The target was mannose-binding lectin from Plasmopara halstedii.

Target sequence: MKIIFSFLVALPLVKGIYKLPDGMSKCPVVGGPHGKPFDDTTMVQPGQKVESITICYNDRVDGIGMKFTPLSGFSQDPFHGSRKHCNESKLASDEYIIIMEAQTVKDDDHTKISYVRFMTNKKNIIEGGKETEEDDKKASCKAPEKHQLGGFFGRYGEEIDAIGPIWVQMDPIIYEPYHQNPQQVPVSNGQYNQYTQQAPQDSDSSDSIATKSYNY

Starting nanobody, numbered sequentially: QVQLQESGGGLVQAGGSLRLSCAVSGSTSSVLILDWYRQAPGKQRELVASLRPGLPPEYADSVKGRFTITRDNAKNTVYLQMNSLKPEDTAVYYCHAYSKPPGGSGPLKEYWGQGTQVTVSS

A model of the two together, with the target as the first chain:
């Protein structure tokens, strides 16, 4: 028998079919068709500082969210599912999540997410839920080069029914009228200018009002 | 605790093949990543091949297409099949593992085997 491979669906499938914003990519979603959709794509931003991940779980993943701060905006903390038995894991300033695994279980004809595992560039594991021994109920994917986990998409109800990662470029993307690479930057005289130099230090102004954005 | 023991090294002529084995024992269910490293005389140890759960194997550029890493979960063994060997592949080959910490979250713990010598003669 060959257990050599669980499939990572990943592949260059459908890439470019519907246009994600620049600096973002997704892995295929894992899970079932129940629940209401959610998608953090409109909230995440290349160059954002990711502060923490929250996983709420028992024998299932009940809820999941991230807290992050854009380059020049207020902190955001989208959350999906139910806040029961939560654990918040903070990331160090040079720490990024680069691998995600999700596992499923079938419960009364509903496929739901039973377990998630994340690995950081520092070889730290963050996990929650109840693992299965069934390899065909597991899926993993890895961030592209210079990308980090920025947010999630999927489906939720009282629990998480389906989930996938949104990978976000670590470096910001410059959109302004003076778009230039750093080598030829006439406006960047000593640094203050925009995003290219300051992106990494806006790390701890996070107490903005939490806005819930989960209505289906 | 995880223990790793390599075997299968030896002397082989250029163009030949060799299969290394690494027996994994102890807390094997905690092992997440299994790798092969090598260290040639006078050089730094380098990653050769890596298996991560649910992801395709990864290889150093210098061995892509010639080396294959596989795992037999029933035997708790990882293999490195080395084909089309070159004198530049001469090194001590080390099995390496990362395992989950106690409690499940936190830093992965590293384990190394003792190494097995591979010598490729021209």
């Amino acid at each position: 028998m060959k257990i050599i491979f669980s499939f990572l669906v990943a592949l260059p499938l459908v890439k470019g079919i519907y246009k994600l914003p620049d600096g973002m990519s997704k892995c295929p979603v894992v899970g079932g068709p129940h629940g209401k959709p959610f998608d953090d794509t409109t909230m995440v931003q290349p160059g954002q500082k990711v502060e923490s991940i929250t996983i709420c779980y028992n024998d299932r993943v009940d809820g999941i969210g991230m807290k992050f701060t854009p380059l020049s905006g207020f902190s955001q903390d989208p959350f999906h599912g139910s806040r029961k038995h939560c654990n918040e894991s903070k990331l160090a300033s040079d720490e990024y999540i680069i691998i995600m695994e999700a596992q499923t279980v079938k419960d009364d004809d509903h496929t739901k997410i039973s377990y998630v595992r994340f690995m950081t560039n520092k070889k730290n594991i963050i996990e929650g839920g109840k693992e299965t021994e069934e390899d065909d109920k597991k899926a993993s994917c890895k961030a592209p080069e210079k990308h980090q986990l920025g947010g999630f998409f999927g489906r939720y109800g009282e629990e998480i029914d389906a989930i996938g990662p949104i990978w976000v470029q670590m470096d910001p993307i410059i959109y302004e009228p003076y778009h230039q690479n750093p080598q030829q930057v006439p406006v960047s005289n000593g640094q203050y200018n925009q995003y290219t130099q300051q992106a990494p230090q806006d790390s701890d102004s996070s107490d903005s009002i939490a806005t819930k954005s989960y209505n289906y | 605790q995880v223990q790793l023991q390599e075997s299968g090294g030896g002397l082989v002529q250029a163009g030949g093949s060799l299969r290394l084995s690494c027996a994994v024992s102890g807390s094997t269910s905690s092992v997440l990543i299994l790798d092969w490293y090598r260290q040639a005389p006078g050089k730094q140890r380098e990653l050769v091949a890596s298996l991560r759960p649910g992801l395709p194997p990864e290889y150093a550029d210098s061995v892509k297409g010639r080396f294959t890493i596989t795992r037999d979960n029933a035997k708790n063994t990882v293999y490195l099949q080395m084909n089309s060997l070159k004198p530049e592949d001469t090194a001590v080959y080390y099995c390496h593992a990362y395992s989950k910490p106690p409690g499940g979250s936190g830093p992965l713990k590293e384990y190394w085997g003792q190494g097995t010598q591979v010598t490729v003669s021209s």

All structures and changes in binding described here were predicted, not measured.

## Round 1: S105N

The binder's S105, in CDR3, hydrogen-bonded to the backbone of target E127. The predicted verdict on S105N was improved binding, and the variant became the current lead. Asparagine kept that bond and also rested against target I126, so its extra reach probably helped.

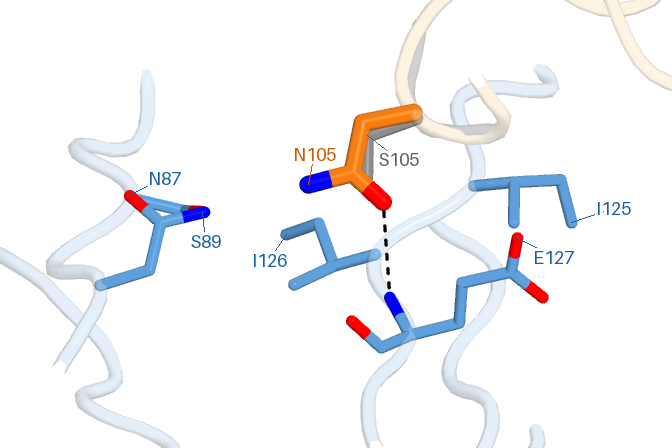
S105N near target I126 and E127, with the old side chain overlaid in gray, the new one in orange and target residues in blue. These views use one predicted model apiece and draw its polar contacts as dashes; the discussion ignores those that don't recur across predictions.

## Round 2: N105H

N105H replaced the asparagine that touched target I126 and E127. If it went ahead, the current lead was expected to be by far the better binder. No reliable binding arrangement emerged, perhaps because a ring fitted poorly where serine and asparagine had sat.

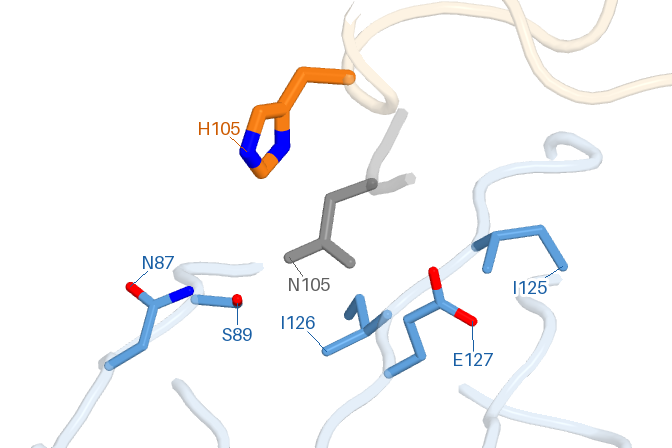
N105H overlaid on the earlier pose, near target I126 and E127.

## Round 3: R52T+L55E+G106V

In CDR2, R52 lay near the like charges of target K123 and K142, and L55 touched target I99, S140 and C141. In CDR3, G106 shared a backbone hydrogen bond with target I125. With R52T+L55E+G106V in place, the modelled binder appeared to underperform the current lead badly. It could not be placed with confidence. Charging a packing residue or crowding the backbone bond might have been responsible, but the effects could not be separated.

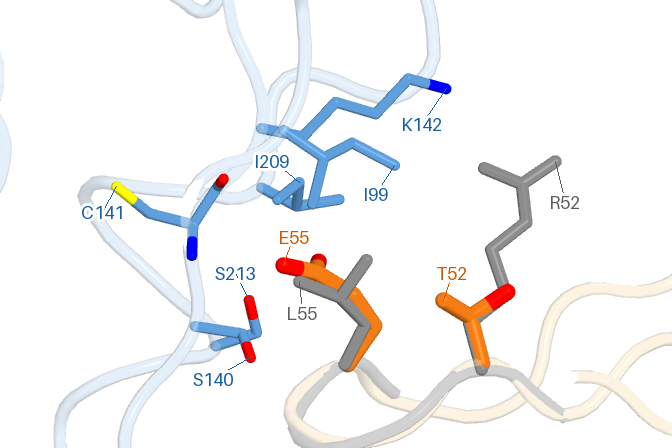
R52T and L55E overlaid on the earlier pose, near target I99, S140, C141 and K142.

## Round 4: L55F

The binder's L55 rested on target I99, S140 and C141. Introduced into the binder, L55F gave a lower predicted affinity. Phenylalanine kept those partners and added target K142 and S213, but binder I33 lost target M119, and binder P53 lost its backbone hydrogen bond to target S140. The larger ring may have displaced its neighbours.

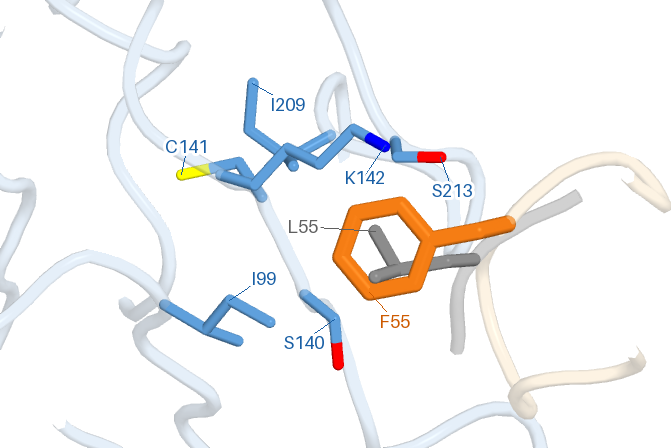
L55F beside target I99, S140, C141, K142 and S213.

## Round 5: K100Q

K100, in CDR3, formed salt bridges with target E127 and E131 while lying near the positive target R117. The computed verdict on K100Q was greatly reduced binding. The nanobody adopted a different pose, with glutamine hydrogen-bonding to target T42, which suggested that the lysine's charge had anchored the original one.

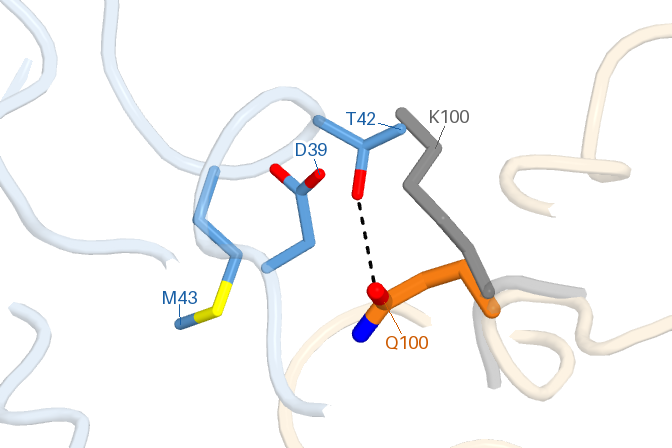
K100Q near target D39, T42 and M43, with the old binder overlaid on the new pose.

## Round 6: G104F

G104, in CDR3, only grazed target I125 and E127. Were G104F adopted, the current lead would remain much the stronger predicted binder. The variant had no convincing pose. Glycine permits backbone angles that other residues resist, and the loop may have needed that freedom.

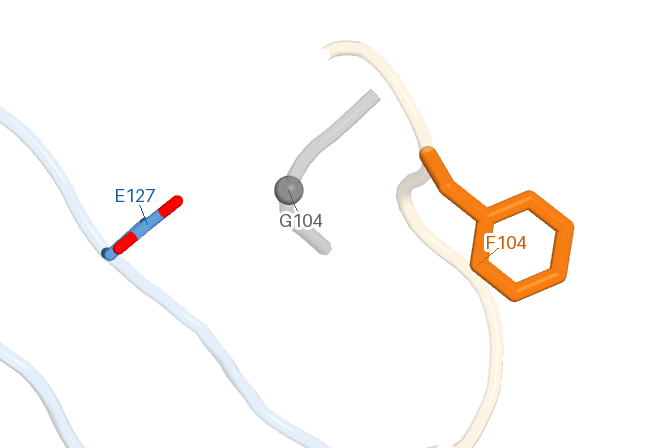
G104F overlaid on the earlier pose, near target E127.

## Round 7: G106W

The binder's G106 bonded backbone to backbone with target I125. Carrying G106W, the binder was predicted to fall far short of the current lead. No dependable complex emerged. Such close backbone pairing probably left little room for a side chain, consistent with the variant containing G106V.

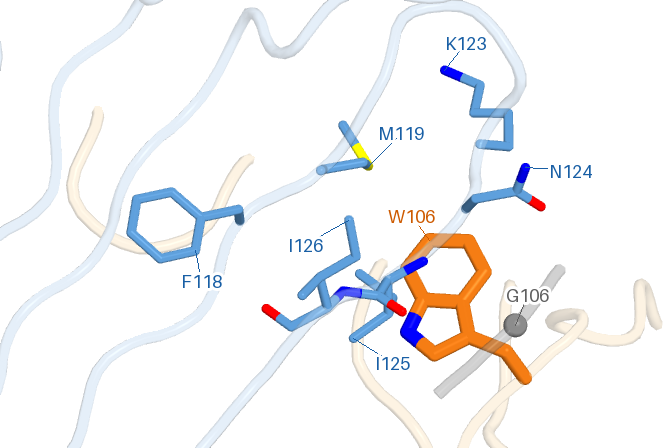
G106W overlaid on the earlier pose, near target N124, I125 and I126.

## Round 8: L32I

L32, in CDR1, lay against target R117 and I125. Introducing L32I compromised the computed affinity. Isoleucine kept R117 but lost I125, and a new hydrogen bond from binder N73 to target D135 evidently did not compensate. Branching closer to the backbone seemed to suit this surface less well.

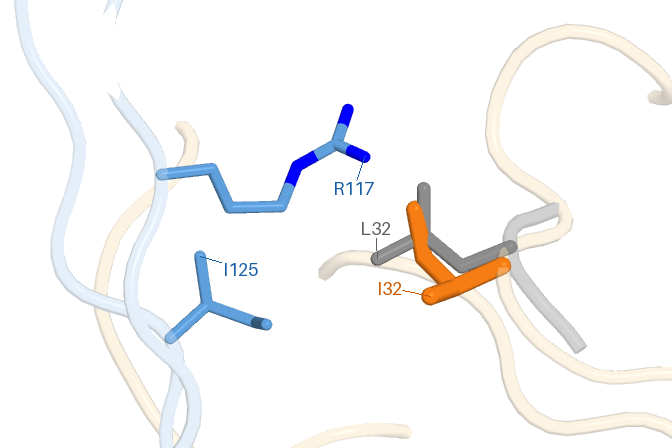
L32I beside target R117 and I125.

## Round 9: P53R

P53, in CDR2, made a backbone hydrogen bond to target S140. For P53R, the predicted verdict was stronger binding, and the mutation was carried forward. That bond disappeared, and arginine sat near the like charges of target R117 and K138. Elsewhere, binder N105 gained a hydrogen bond to target S89, while binder K100 escaped target R117 but lost its salt bridge to target E131. The local contacts did not explain the gain, although the CDR3 adjustments may have contributed.

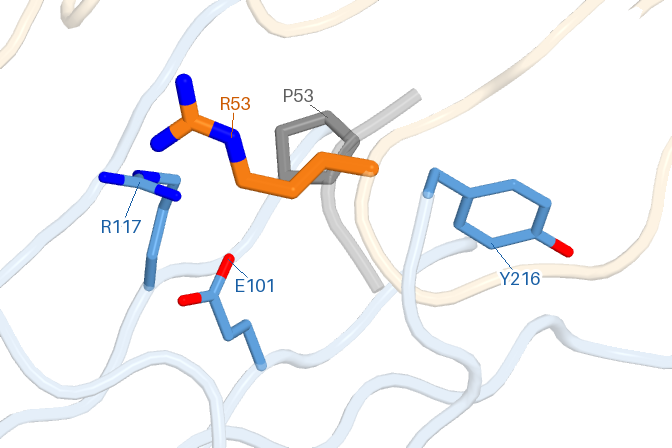
P53R near target E101, R117 and Y216.

## Round 10: K109Y

K109, in CDR3, had no consistent contact with the target. If K109Y went ahead, the current lead was expected to bind far better than the variant. Tyrosine found no steady partner either, though binder K100 regained target E131 and binder N105 met target I125. These contacts left the loss unexplained.

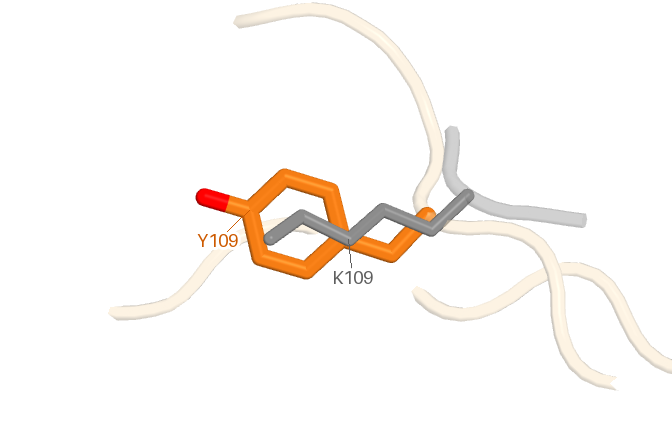
K109Y, with no target residue close enough to draw.

## Round 11: Y98Q+N105K+P107N

In CDR3, Y98 leaned on target K123, N105 engaged target S89, I126 and E127, and P107 brushed target K123 and N124. With Y98Q+N105K+P107N in place, the modelled binder appeared to trail the current lead by a wide margin. Its placement was uncertain. Losing the aromatic ring or the asparagine's hydrogen bonds could have mattered, but no mutation could be singled out.

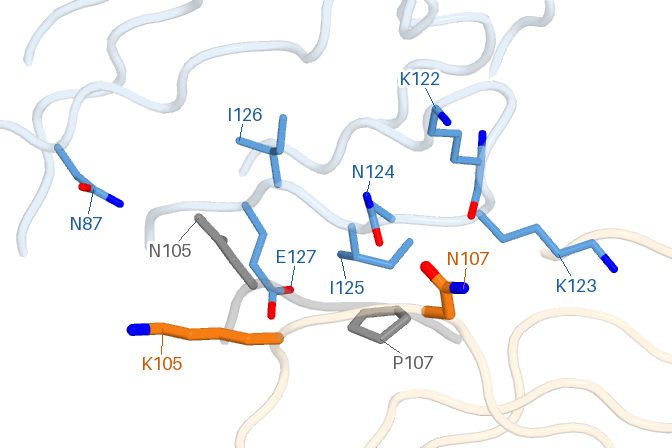
N105K and P107N near target K123, N124, I126 and E127.

## Round 12: Y98I

The binder's Y98 packed against target K123. Introduced alone, Y98I gave a severely compromised predicted affinity. No trustworthy pose remained. A tyrosine ring can lie along the hydrocarbon stem of lysine, a fit that isoleucine, and perhaps glutamine before it, apparently could not reproduce.

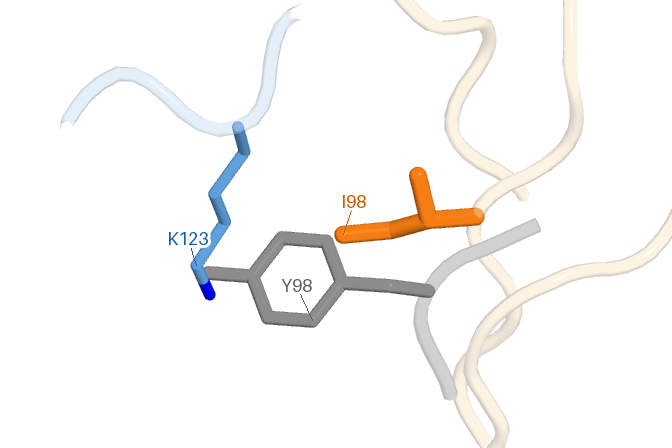
Y98I beside target K123.

## Round 13: L32R

The binder's L32 still touched target R117 and I125. The computed verdict on L32R was sharply reduced binding. The variant could not be positioned reliably. Arginine probably sacrificed nonpolar packing on I125 while bringing a positive charge up against R117.

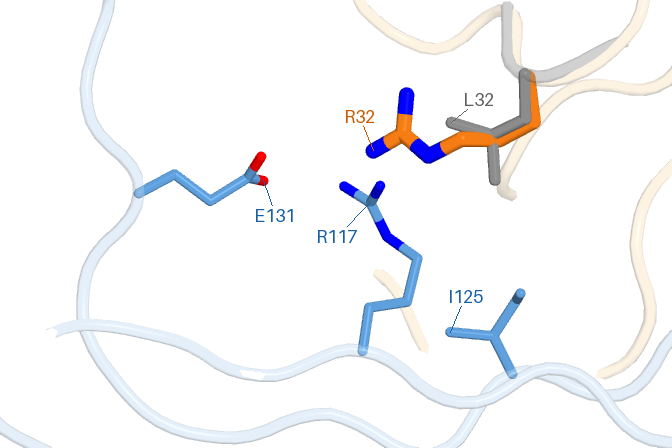
L32R overlaid on the earlier pose, near target R117, I125 and E131.

## Round 14: L55N

The binder's L55 now contacted target I99, S140, C141 and K142. Were L55N adopted, the current lead would be the better predicted binder by far. No credible complex was found. Asparagine is near leucine in size but polar, so this patch seemed to favor hydrocarbon, in keeping with the milder loss from L55F and the large one in the variant containing L55E.

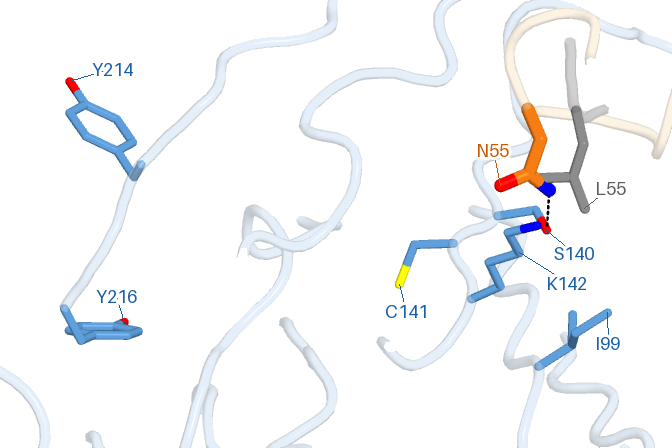
L55N near target I99, S140, C141 and K142.

## Round 15: R52Y+G103R+P107K

The binder's R52 touched target I99 but remained near the positive target K123 and K142. In CDR3, G103 had no lasting contact and P107 skimmed target K123 and N124. With R52Y+G103R+P107K in place, the binder was predicted to outbind the current lead, and all three mutations were kept. Y52 lay against target I99 and M119, while binder L55 lost target K142. R103 only grazed target E127, as K107 did target K122, K123 and N124. Trading repulsion for aromatic packing at position 52 was a plausible cause, but no variant isolated it.

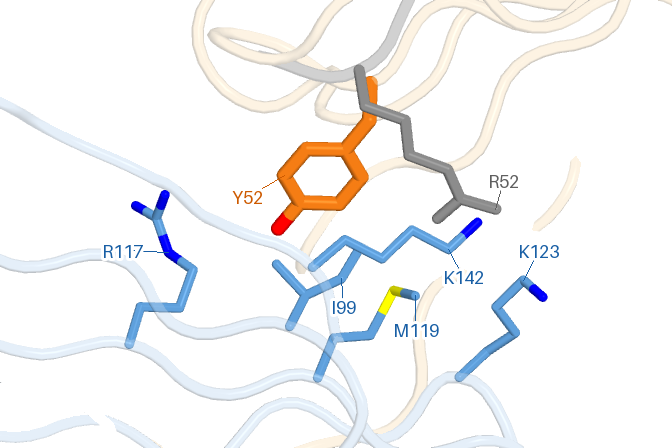
R52Y among target I99, M119, K123 and K142.

## The resulting design

The best design carried R52Y+P53R+G103R+S105N+P107K. Its interface was modelled with confidence, and it was predicted to bind far better than the starting nanobody.

Final sequence: QVQLQESGGGLVQAGGSLRLSCAVSGSTSSVLILDWYRQAPGKQRELVASLYRGLPPEYADSVKGRFTITRDNAKNTVYLQMNSLKPEDTAVYYCHAYSKPPRGNGKLKEYWGQGTQVTVSS

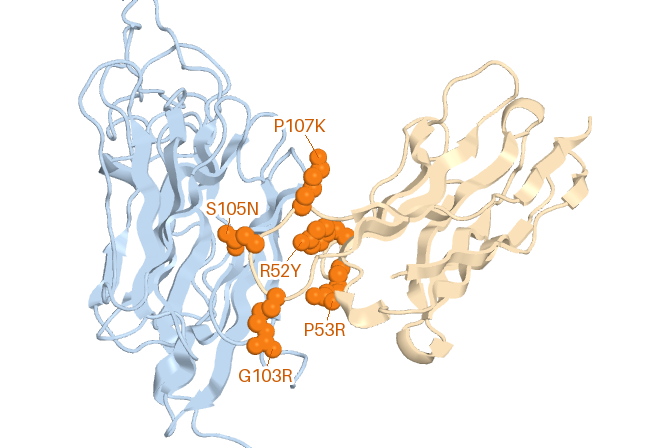
The final complex, with the target in pale blue, the binder in pale orange and the mutated side chains as orange spheres.

The predictions favored a binder that covered target I99, M119 and I125 with well-fitted nonpolar groups: leucines at 32 and 55, isoleucine at 33 and, less certainly, tyrosine at 52. In CDR3, they favored tyrosine at 98 against target K123, a positive charge at 100 for target E127, and a compact hydrogen-bonding asparagine at 105. Binder G106 and L108 paired with the target's backbone, and binder E58 formed a salt bridge with target K142, although positions 33, 58 and 108 were never varied. Arginine at 53 and lysine at 109 were preferred for reasons the contacts did not reveal.

The changes to avoid in the binder, by the same predictions, were bulk at glycines 104 and 106, histidine at 105, polar or differently shaped replacements for leucines 32 and 55, and loss of the ring at 98 or the charge at 100.